The target was a thioesterase family protein with the sequence: MGFLHHSNFLSYFEVGRTELFRAQGGNYRRMEELGLFFVVAQFTVRFRKPARYDDLLTLNTSISRITPAKLEHHYELLRGTDLICLADSVLACVDSTGQVQRIPNNLVQMTSDL

The starting nanobody, numbered sequentially along its chain, was: QVQLQESGGGLVQAGGSLRLSCAASGTILSSYDMGWYRQAPGKQREWVAGILKNGILMYADFVKGRFTISRDNAKNTVFLQMNSLKPEDTAVYYCNRMKGGGSGGPGPWGKGTQVTVSS

Computed backbone of the complex, before any changes:
């Protein structure tokens, strides 16, 4: 019975932020029509405890910051109430040439009621 | 040909529970990141919960603690256990593949299953 490999967590985080984007009214089709993409500019993971492949894990994903050209997320991976790891990411909005562009107005809505 | 069928909806009083099922033919659900979504009248479809290929669970903020997603690979079925239901949970519920950084995305939406929560 083995532990989860560190590289697996990045793919979990990607699915988490993608579904959050869609849940908040984000539209990848409109981004593609405008020739815009999100790319990972920075990613930090802090491991607190090991996890095994058969552990029942819950991933919490939230938007932590929106700037004109960047979208930042916070991630918590839990086993029950036990914190397994924390992560933060910075995504940059770019065009097909890789140049940073502004996130279109109303494409991403922060769901912070705070 | 892949087909998904949602079932288990119904009318329930506030505080009650329902268990939704998403059965598949023509594909193996454990090969995909699967999600539950809902759409109330006049509103956009919104993500509710997800289960990754590797079994990791994800929930939208508004449902954490009340809903539990699970999968039975032998039955090729994904479930959504909904507890402590509120009138705000009234919607048609759908299952689909979750779009991520990998190949694929949501396929065609099925008819869904109606959940109605009376006050």
């Amino acid at each position: 019975m083995g532990f989860l490999h560190h590289s697996n967590f990045l793919s979990y985080f990607e699915v988490g932020r993608t579904e959050l984007f869609r849940a908040q009214g984000g539209n990848y089709r409109r981004m593609e029509e405008l020739g815009l993409f999100f790319v990972v500019a920075q990613f930090t993971v802090r491991f607190r405890k090991p996890a095994r492949y058969d552990d029942l894990l819950t991933l919490n994903t939230s938007i932590s910051r929106i700037t004109p050209a960047k979208l930042e997320h916070h991630y918590e991976l839990l086993r029950g109430t036990d914190l397994i790891c924390l992560a933060d990411s910075v995504l940059a909005c770019v065009d097909s040439t890789g140049q940073v562009q502004r996130i279109p107005n109303n494409l991403v809505q922060m769901t912070s009621d705070l | 040909q892949v087909q998904l069928q949602e079932s288990g909806g119904g009318l329930v009083q506030a505080g009650g529970s329902l268990r939704l099922s998403c059965a598949a033919s023509g594909t193996i659900l454990s090969s995909y990141d699967m999600g539950w979504y809902r759409q109330a009248p006049g509103k956009q479809r919104e993500w509710v919960a997800g289960i990754l290929k590797n079994g990791i669970l994800m929930y939208a903020d508004f449902v954490k603690g009340r809903f539990t997603i699970s999968r039975d690979n032998a039955k090729n079925t994904v479930f959504l256990q909904m507890n402590s239901l509120k009138p705000e949970d009234t919607a048609v519920y759908y299952c689909n593949r979750m779009k991520g950084g990998g190949s694929g995305g949501p396929g065609p939406w099925g008819k869904g299953t109606q959940v109605t929560v009376s006050s």

All structures and effects on binding described here were inferred by computation, and none was measured.

## Step 1: Position 101

G101Y replaced a CDR3 glycine that only grazed target Glu14. Predicted affinity fell relative to the starting design, which remained the reference. The variant could not be placed reliably, so no contacts explained the loss.

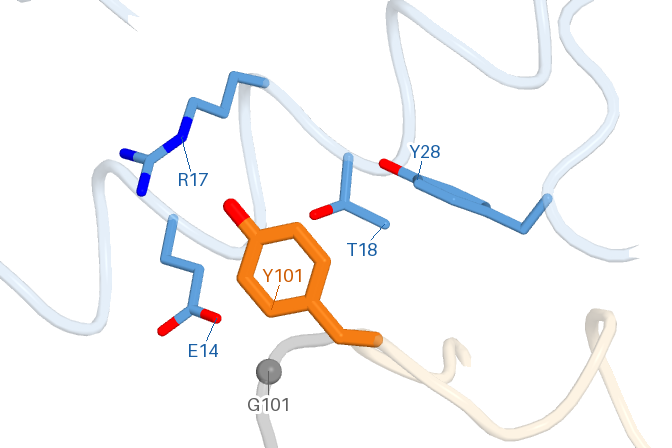
G101Y overlaid on the reference pose near target Glu14 and Tyr28, with the old side chain gray, the new one orange and target residues blue. Each close-up shows one of several predicted models, with close polar atoms joined by dashes; the discussion ignores those that don't recur across predictions.

## Step 2: Positions 52 and 101

L52M+G101Y paired the same tyrosine with a change to CDR2 Leu52, which rested against target Tyr12 and Val15. The calculation disfavored the pair. No dependable binding mode emerged, and methionine evidently did not rescue the tyrosine.

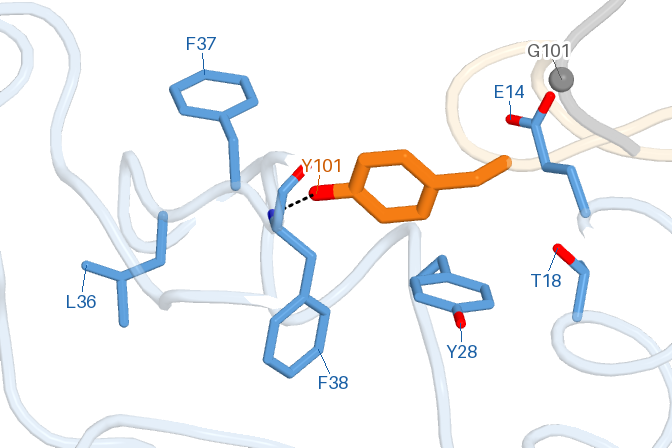
G101Y beside target Glu14, Tyr28 and Phe38.

## Step 3: Two glycines

G55H+G104Y replaced binder Gly55, which brushed target Leu56 and Leu57, and Gly104, which had no lasting partner. Predicted affinity was essentially unchanged, and the reference stayed. The tyrosine lay against target Tyr28, Arg29 and Glu32, while the histidine made only glancing contact. Added contact alone was apparently insufficient.

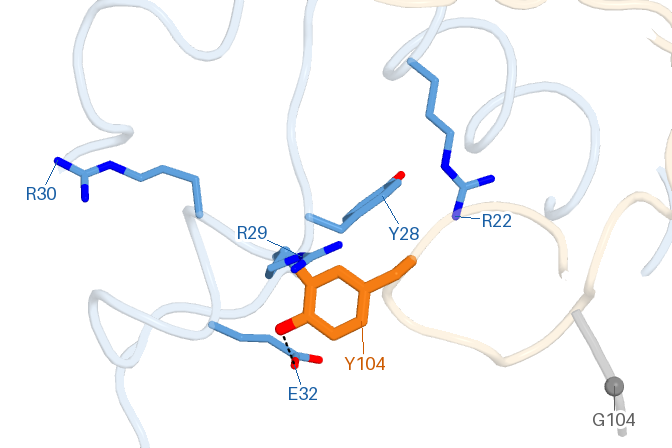
G104Y near target Tyr28, Arg29 and Glu32, with the reference overlaid on the new pose.

## Step 4: Charges in both loops

In G55R+L57I+K99Y+G100D, both glycines had been marginal contacts. Binder Leu57 had paired with the backbone of target Leu57 and Leu59, and binder Lys99 had lain against target Arg22, its backbone hydrogen-bonded to target Glu19. The set was disfavored. Without a reliable pose, no single change could be blamed.

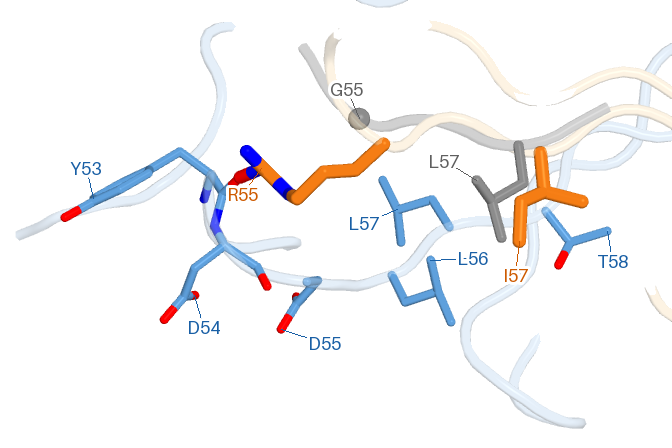
L57I and G55R beside target Asp55, Leu56 and Leu57.

## Step 5: CDR1 and CDR3

D33L+K99Q+G101K+P106E altered binder Lys99 again, along with Asp33, Gly101 and Pro106, which skimmed target Val15, Glu14 and Arg22, respectively. Predicted affinity dropped, and the pose was uncertain. Any relief of the repulsion between the lysine and target Arg22 was presumably outweighed.

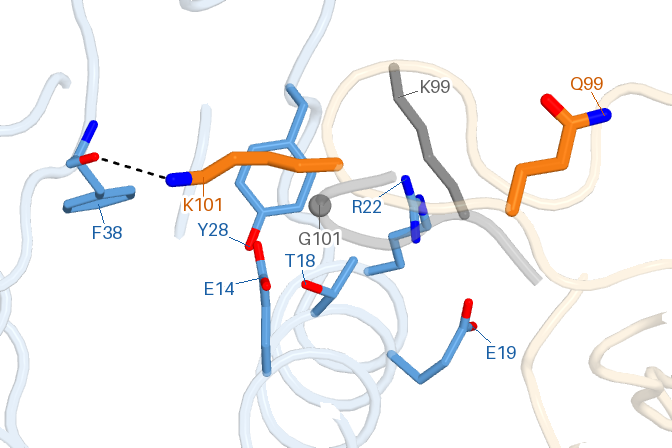
G101K and K99Q near target Glu14, Glu19 and Arg22.

## Step 6: Four small residues

G55H+G101Y+S103D+G104Y combined the glycine changes of steps 1 and 3 with one at binder Ser103, which had no steady contact. Predicted affinity rose, and this design became the reference.

Binder Tyr101 packed against target Glu14, Tyr28 and Phe38 and hydrogen-bonded to the Phe38 backbone. Binder Tyr104 rested on target Arg29 and bonded to Glu32, while binder Asp103 and Lys99 gained backbone hydrogen bonds to target Arg22. Tyrosine, with its ring and hydroxyl, suits such a mixed aromatic and charged surface. Since the glycine changes had not helped earlier, the substitutions probably depended on one another.

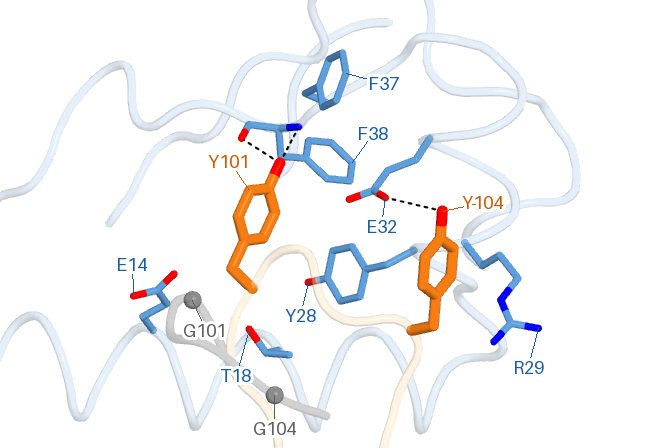
G101Y and G104Y among target Tyr28, Arg29, Glu32 and Phe38.

## Step 7: Position 59

Y59T removed a CDR2 ring that lay on target Thr58. Predicted affinity fell sharply, and no convincing complex was obtained. Threonine was probably too short to cover the same surface.

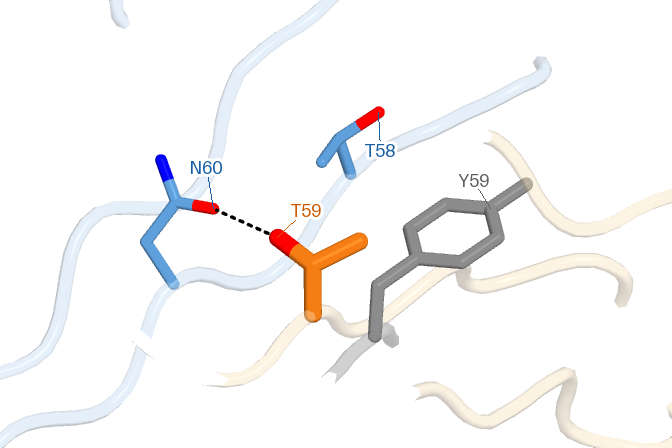
Y59T near target Thr58 and Asn60.

## Step 8: Position 103

D103G replaced the aspartate whose backbone bonded to target Arg22. The change was disfavored. Glycine made no steady contact, binder Tyr101 lost its bond to target Phe38, and binder Lys99 again approached the like-charged target Arg22. Aspartate may therefore have held CDR3 in a shape that flexible glycine could not maintain.

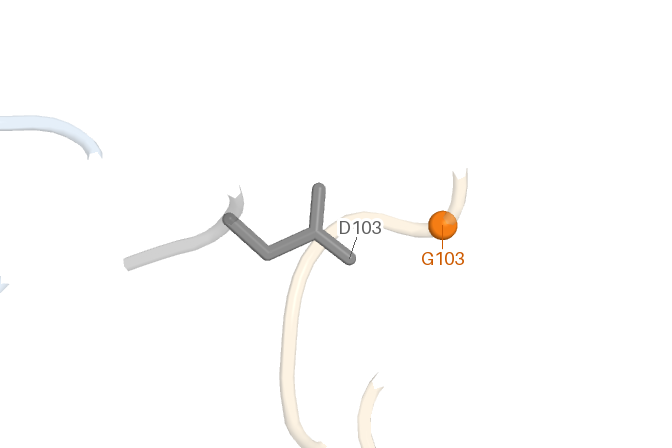
D103G, with the reference overlaid on the new pose and no target residue close enough to draw.

## Step 9: All three loops

D33N+N54T+L57I+Y104Q changed the binder's peripheral Asp33, backbone-paired Leu57, Asn54 (on target Tyr12 and Tyr53) and Tyr104 (on target Arg29 and Glu32). Predicted affinity held level, and the changes were not kept. Hydrogen bonds to target Tyr12 and Glu32 disappeared, perhaps offset by the isoleucine's added packing on target Thr58.

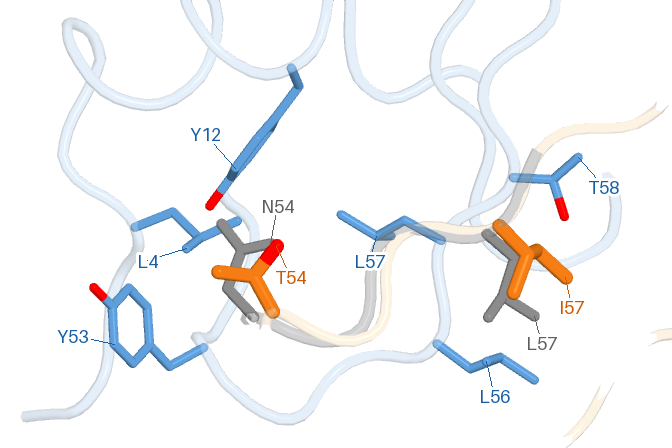
L57I and N54T near target Tyr12, Leu56 and Thr58.

## Step 10: Position 100

G100R replaced a glycine in faint contact with target Thr18 and Arg22. A large rise in predicted affinity made this the reference. The arginine hydrogen-bonded to target Ser11 and lay across Val15, suggesting that its aliphatic stem and polar tip both found suitable partners. Binder Tyr104 gained packing on target Tyr28 and Glu32, although binder Asp103 lost its bond to target Arg22.

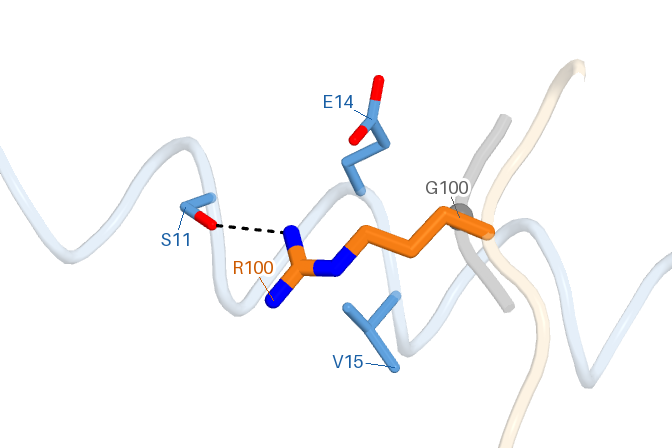
G100R with target Ser11, Glu14 and Val15.

## Step 11: Position 98

M98W enlarged a CDR3 residue resting on target Glu19. The calculation strongly disfavored it. Tryptophan reached target Val15 and bonded to Glu19, and binder Asp103 formed a salt bridge with target Arg29. However, binder Lys99 and Arg100 lost their bonds to target Arg22 and Ser11, suggesting that the bulky ring displaced the loop.

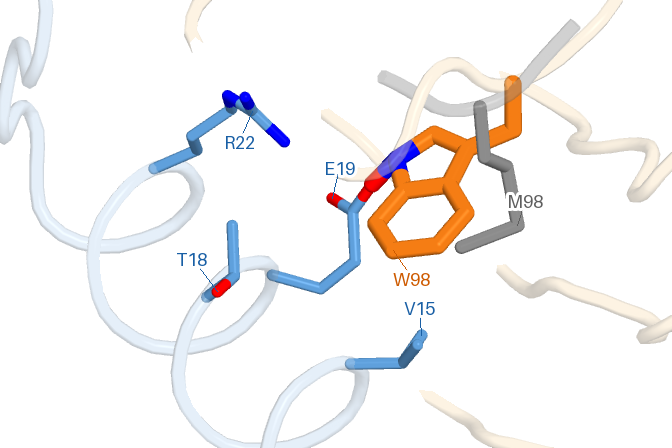
M98W beside target Val15, Glu19 and Arg22.

## Step 12: Methionines and tyrosines

M58L+M98A+Y101L+Y104D replaced binder Met58 (on target Val15 and Gly16), Met98 (on target Glu19) and both tyrosines adjoining target Tyr28. Predicted affinity fell steeply, and the binder had no settled position. Losing so much packing together was a plausible cause.

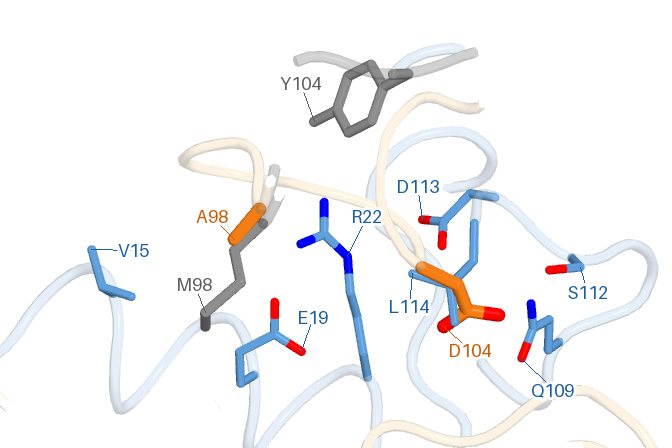
Y104D and M98A overlaid on the reference pose near target Glu19, Arg22 and Asp113.

## Step 13: Positions 56 and 57

I56T+L57F altered binder Ile56, nestled among target Tyr12, Leu57 and Leu77, and its backbone-paired neighbor. The pair was heavily disfavored and gave no trustworthy pose. Polar threonine may have suited the hydrophobic patch poorly, though phenylalanine could also have interfered.

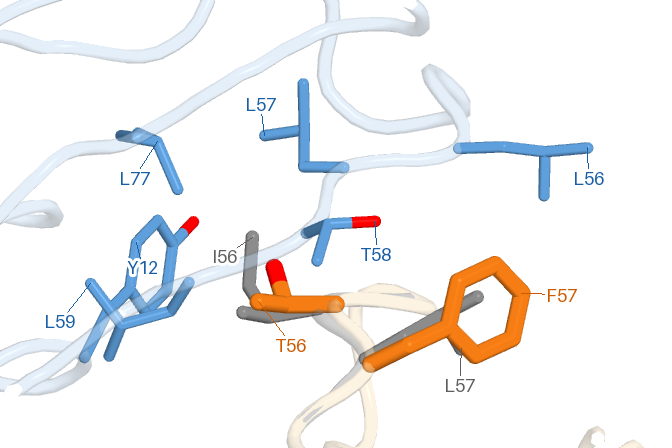
L57F and I56T near target Tyr12, Leu57 and Leu77.

## Step 14: CDR2 and position 100

L52K+I56F+L57A+R100K changed three aliphatic residues covering target Tyr12, Val15 and nearby leucines, plus the arginine bonded to target Ser11. The fall in predicted affinity was large, and the complex could not be modelled confidently. Placing a charge against nonpolar surface was one of several possible causes.

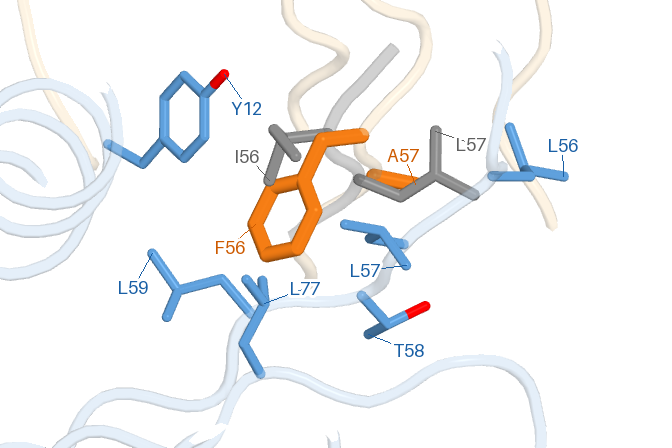
I56F and L57A overlaid on the reference pose near target Tyr12, Leu56 and Leu77.

## Step 15: Two leucines

L52F+L57I replaced binder Leu52, on target Tyr12 and Val15, and binder Leu57, on target Leu56. Predicted affinity declined greatly. Both positions kept their partners and framework Tyr37 bonded to target Glu19, but binder Met58 lost contact with target Val15. Because L57I had been tolerated within step 9, crowding by phenylalanine seemed the likelier cause.

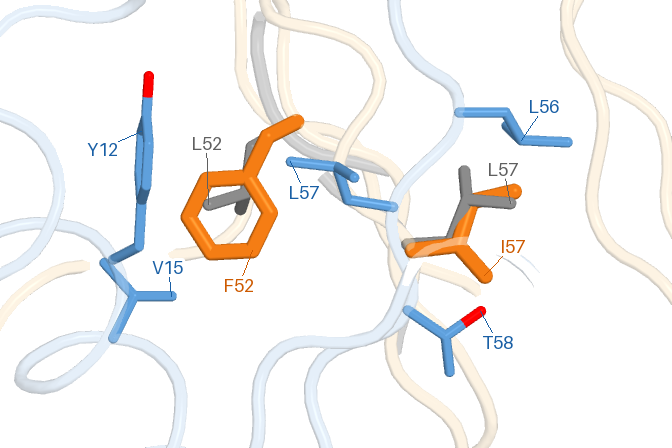
L57I and L52F beside target Tyr12, Val15 and Leu56.

## Step 16: Positions 52 and 56

L52I+I56D changed two aliphatic residues that shared target Tyr12. The variant was strongly disfavored, with no reliable placement. Burying aspartate among the target's leucines would probably carry a high desolvation cost.

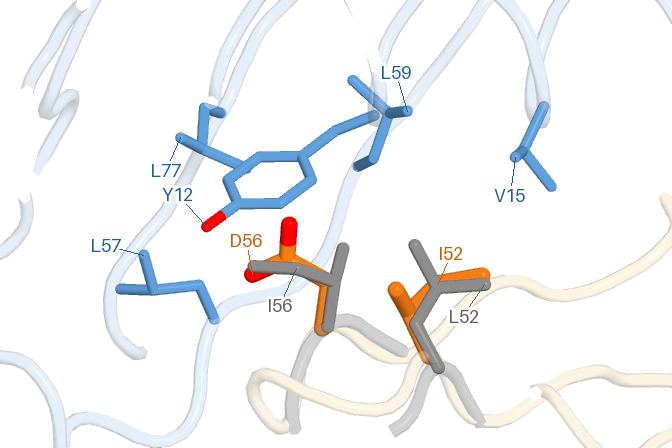
I56D and L52I overlaid on the reference pose near target Tyr12, Val15 and Leu77.

## Step 17: Position 58

M58F replaced the methionine lying over target Val15 and Gly16. Predicted affinity fell far below that of the reference. The ring kept those contacts and added target Leu59, but binder Ile56 lost target Leu77. A rigid ring may have fitted less well than flexible methionine.

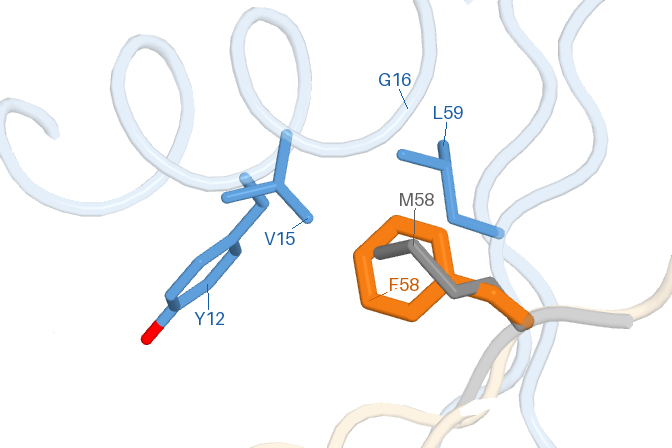
M58F against target Val15, Gly16 and Leu59.

## Step 18: Positions 52 and 105

L52I+G105S changed the leucine on target Tyr12 and Val15 and a glycine that skirted target Arg29 and Asp113. The calculation favored the pair, which became the reference. Isoleucine kept both partners, while serine had no steady contact. Binder His55 gained a bond to the backbone of target Tyr53 and binder Ile56 reached target Leu59, although binder Asn54 left target Tyr12. CDR2 may have seated better, but neither change was tested alone.

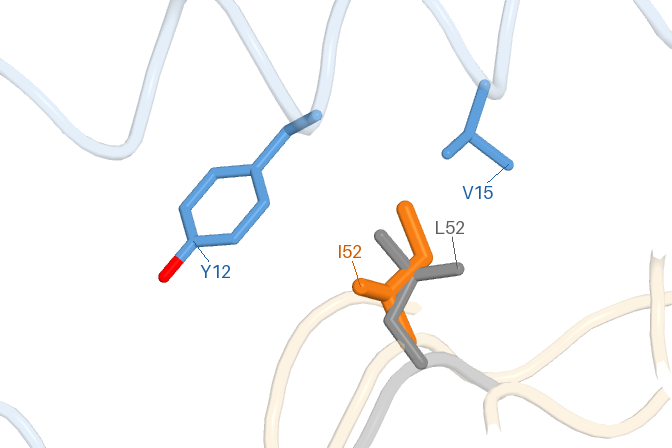
L52I against target Tyr12 and Val15.

## Step 19: Three rings and a leucine

H55N+L57I+Y101F+Y104K replaced binder His55, which touched target Leu4 and bonded to Tyr12 and Tyr53, along with the backbone-paired leucine and the tyrosines bonded to target Phe38 and Glu32. Predicted affinity fell. Backbone pairing survived, but those side-chain hydrogen bonds vanished, which probably outweighed the renewed bond from binder Asn54 to target Tyr12.

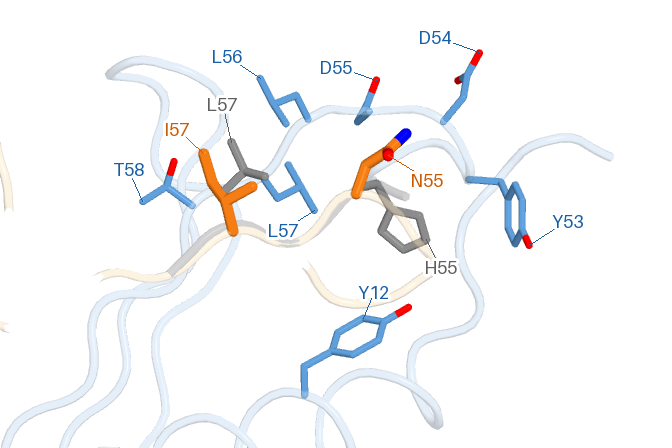
H55N and L57I near target Tyr12, Tyr53 and Leu56.

## What the predictions favor

The best design, from step 18, carried L52I+G55H+G100R+G101Y+S103D+G104Y+G105S. Its interface was modelled confidently, and its predicted affinity was far above that of the start.

Its sequence was: QVQLQESGGGLVQAGGSLRLSCAASGTILSSYDMGWYRQAPGKQREWVAGIIKNHILMYADFVKGRFTISRDNAKNTVFLQMNSLKPEDTAVYYCNRMKRYGDYSPGPWGKGTQVTVSS

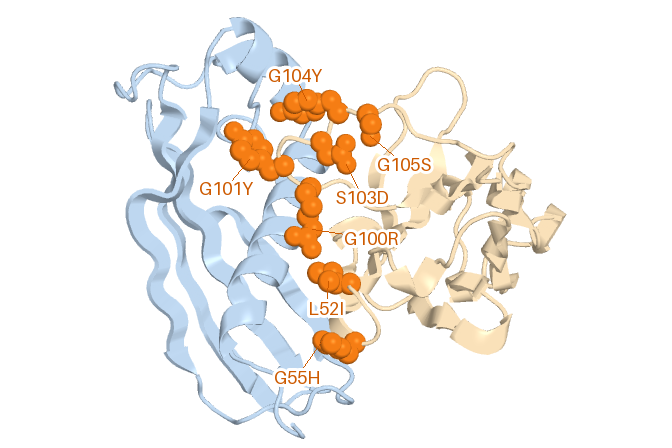
The final complex, with the target pale blue, the binder pale orange and side chains that differ from the start as orange spheres.

In CDR2, the predictions favored backbone pairing with target Leu57 and Leu59, supported by medium-sized hydrophobic side chains (binder Ile52, Ile56 and Met58) over target Tyr12, Val15 and the adjacent leucines. Binder His55 supplied hydrogen bonds at one end, and the ring of binder Tyr59 covered target Thr58 at the other.

In CDR3, the clearest single predicted gain came from Arg100, which in the final model reached target Ser11 and Val15 and formed a salt bridge with Glu14. Binder Met98 and framework Trp47 covered target Glu19. Binder Tyr101 and Tyr104, favored in combination with His55 and Asp103, offered rings to target Tyr28 and hydrogen bonds to Phe38 and Glu32.

The calculation disfavored variants with aromatic bulk at binder positions 52, 56, 58 or 98, polar or charged residues at 52 or 56, threonine at 59, or glycine at 103, although the evidence at 52 and 56 came only from combined changes. New contacts tended to be favored when the surrounding packing and hydrogen bonds were largely preserved.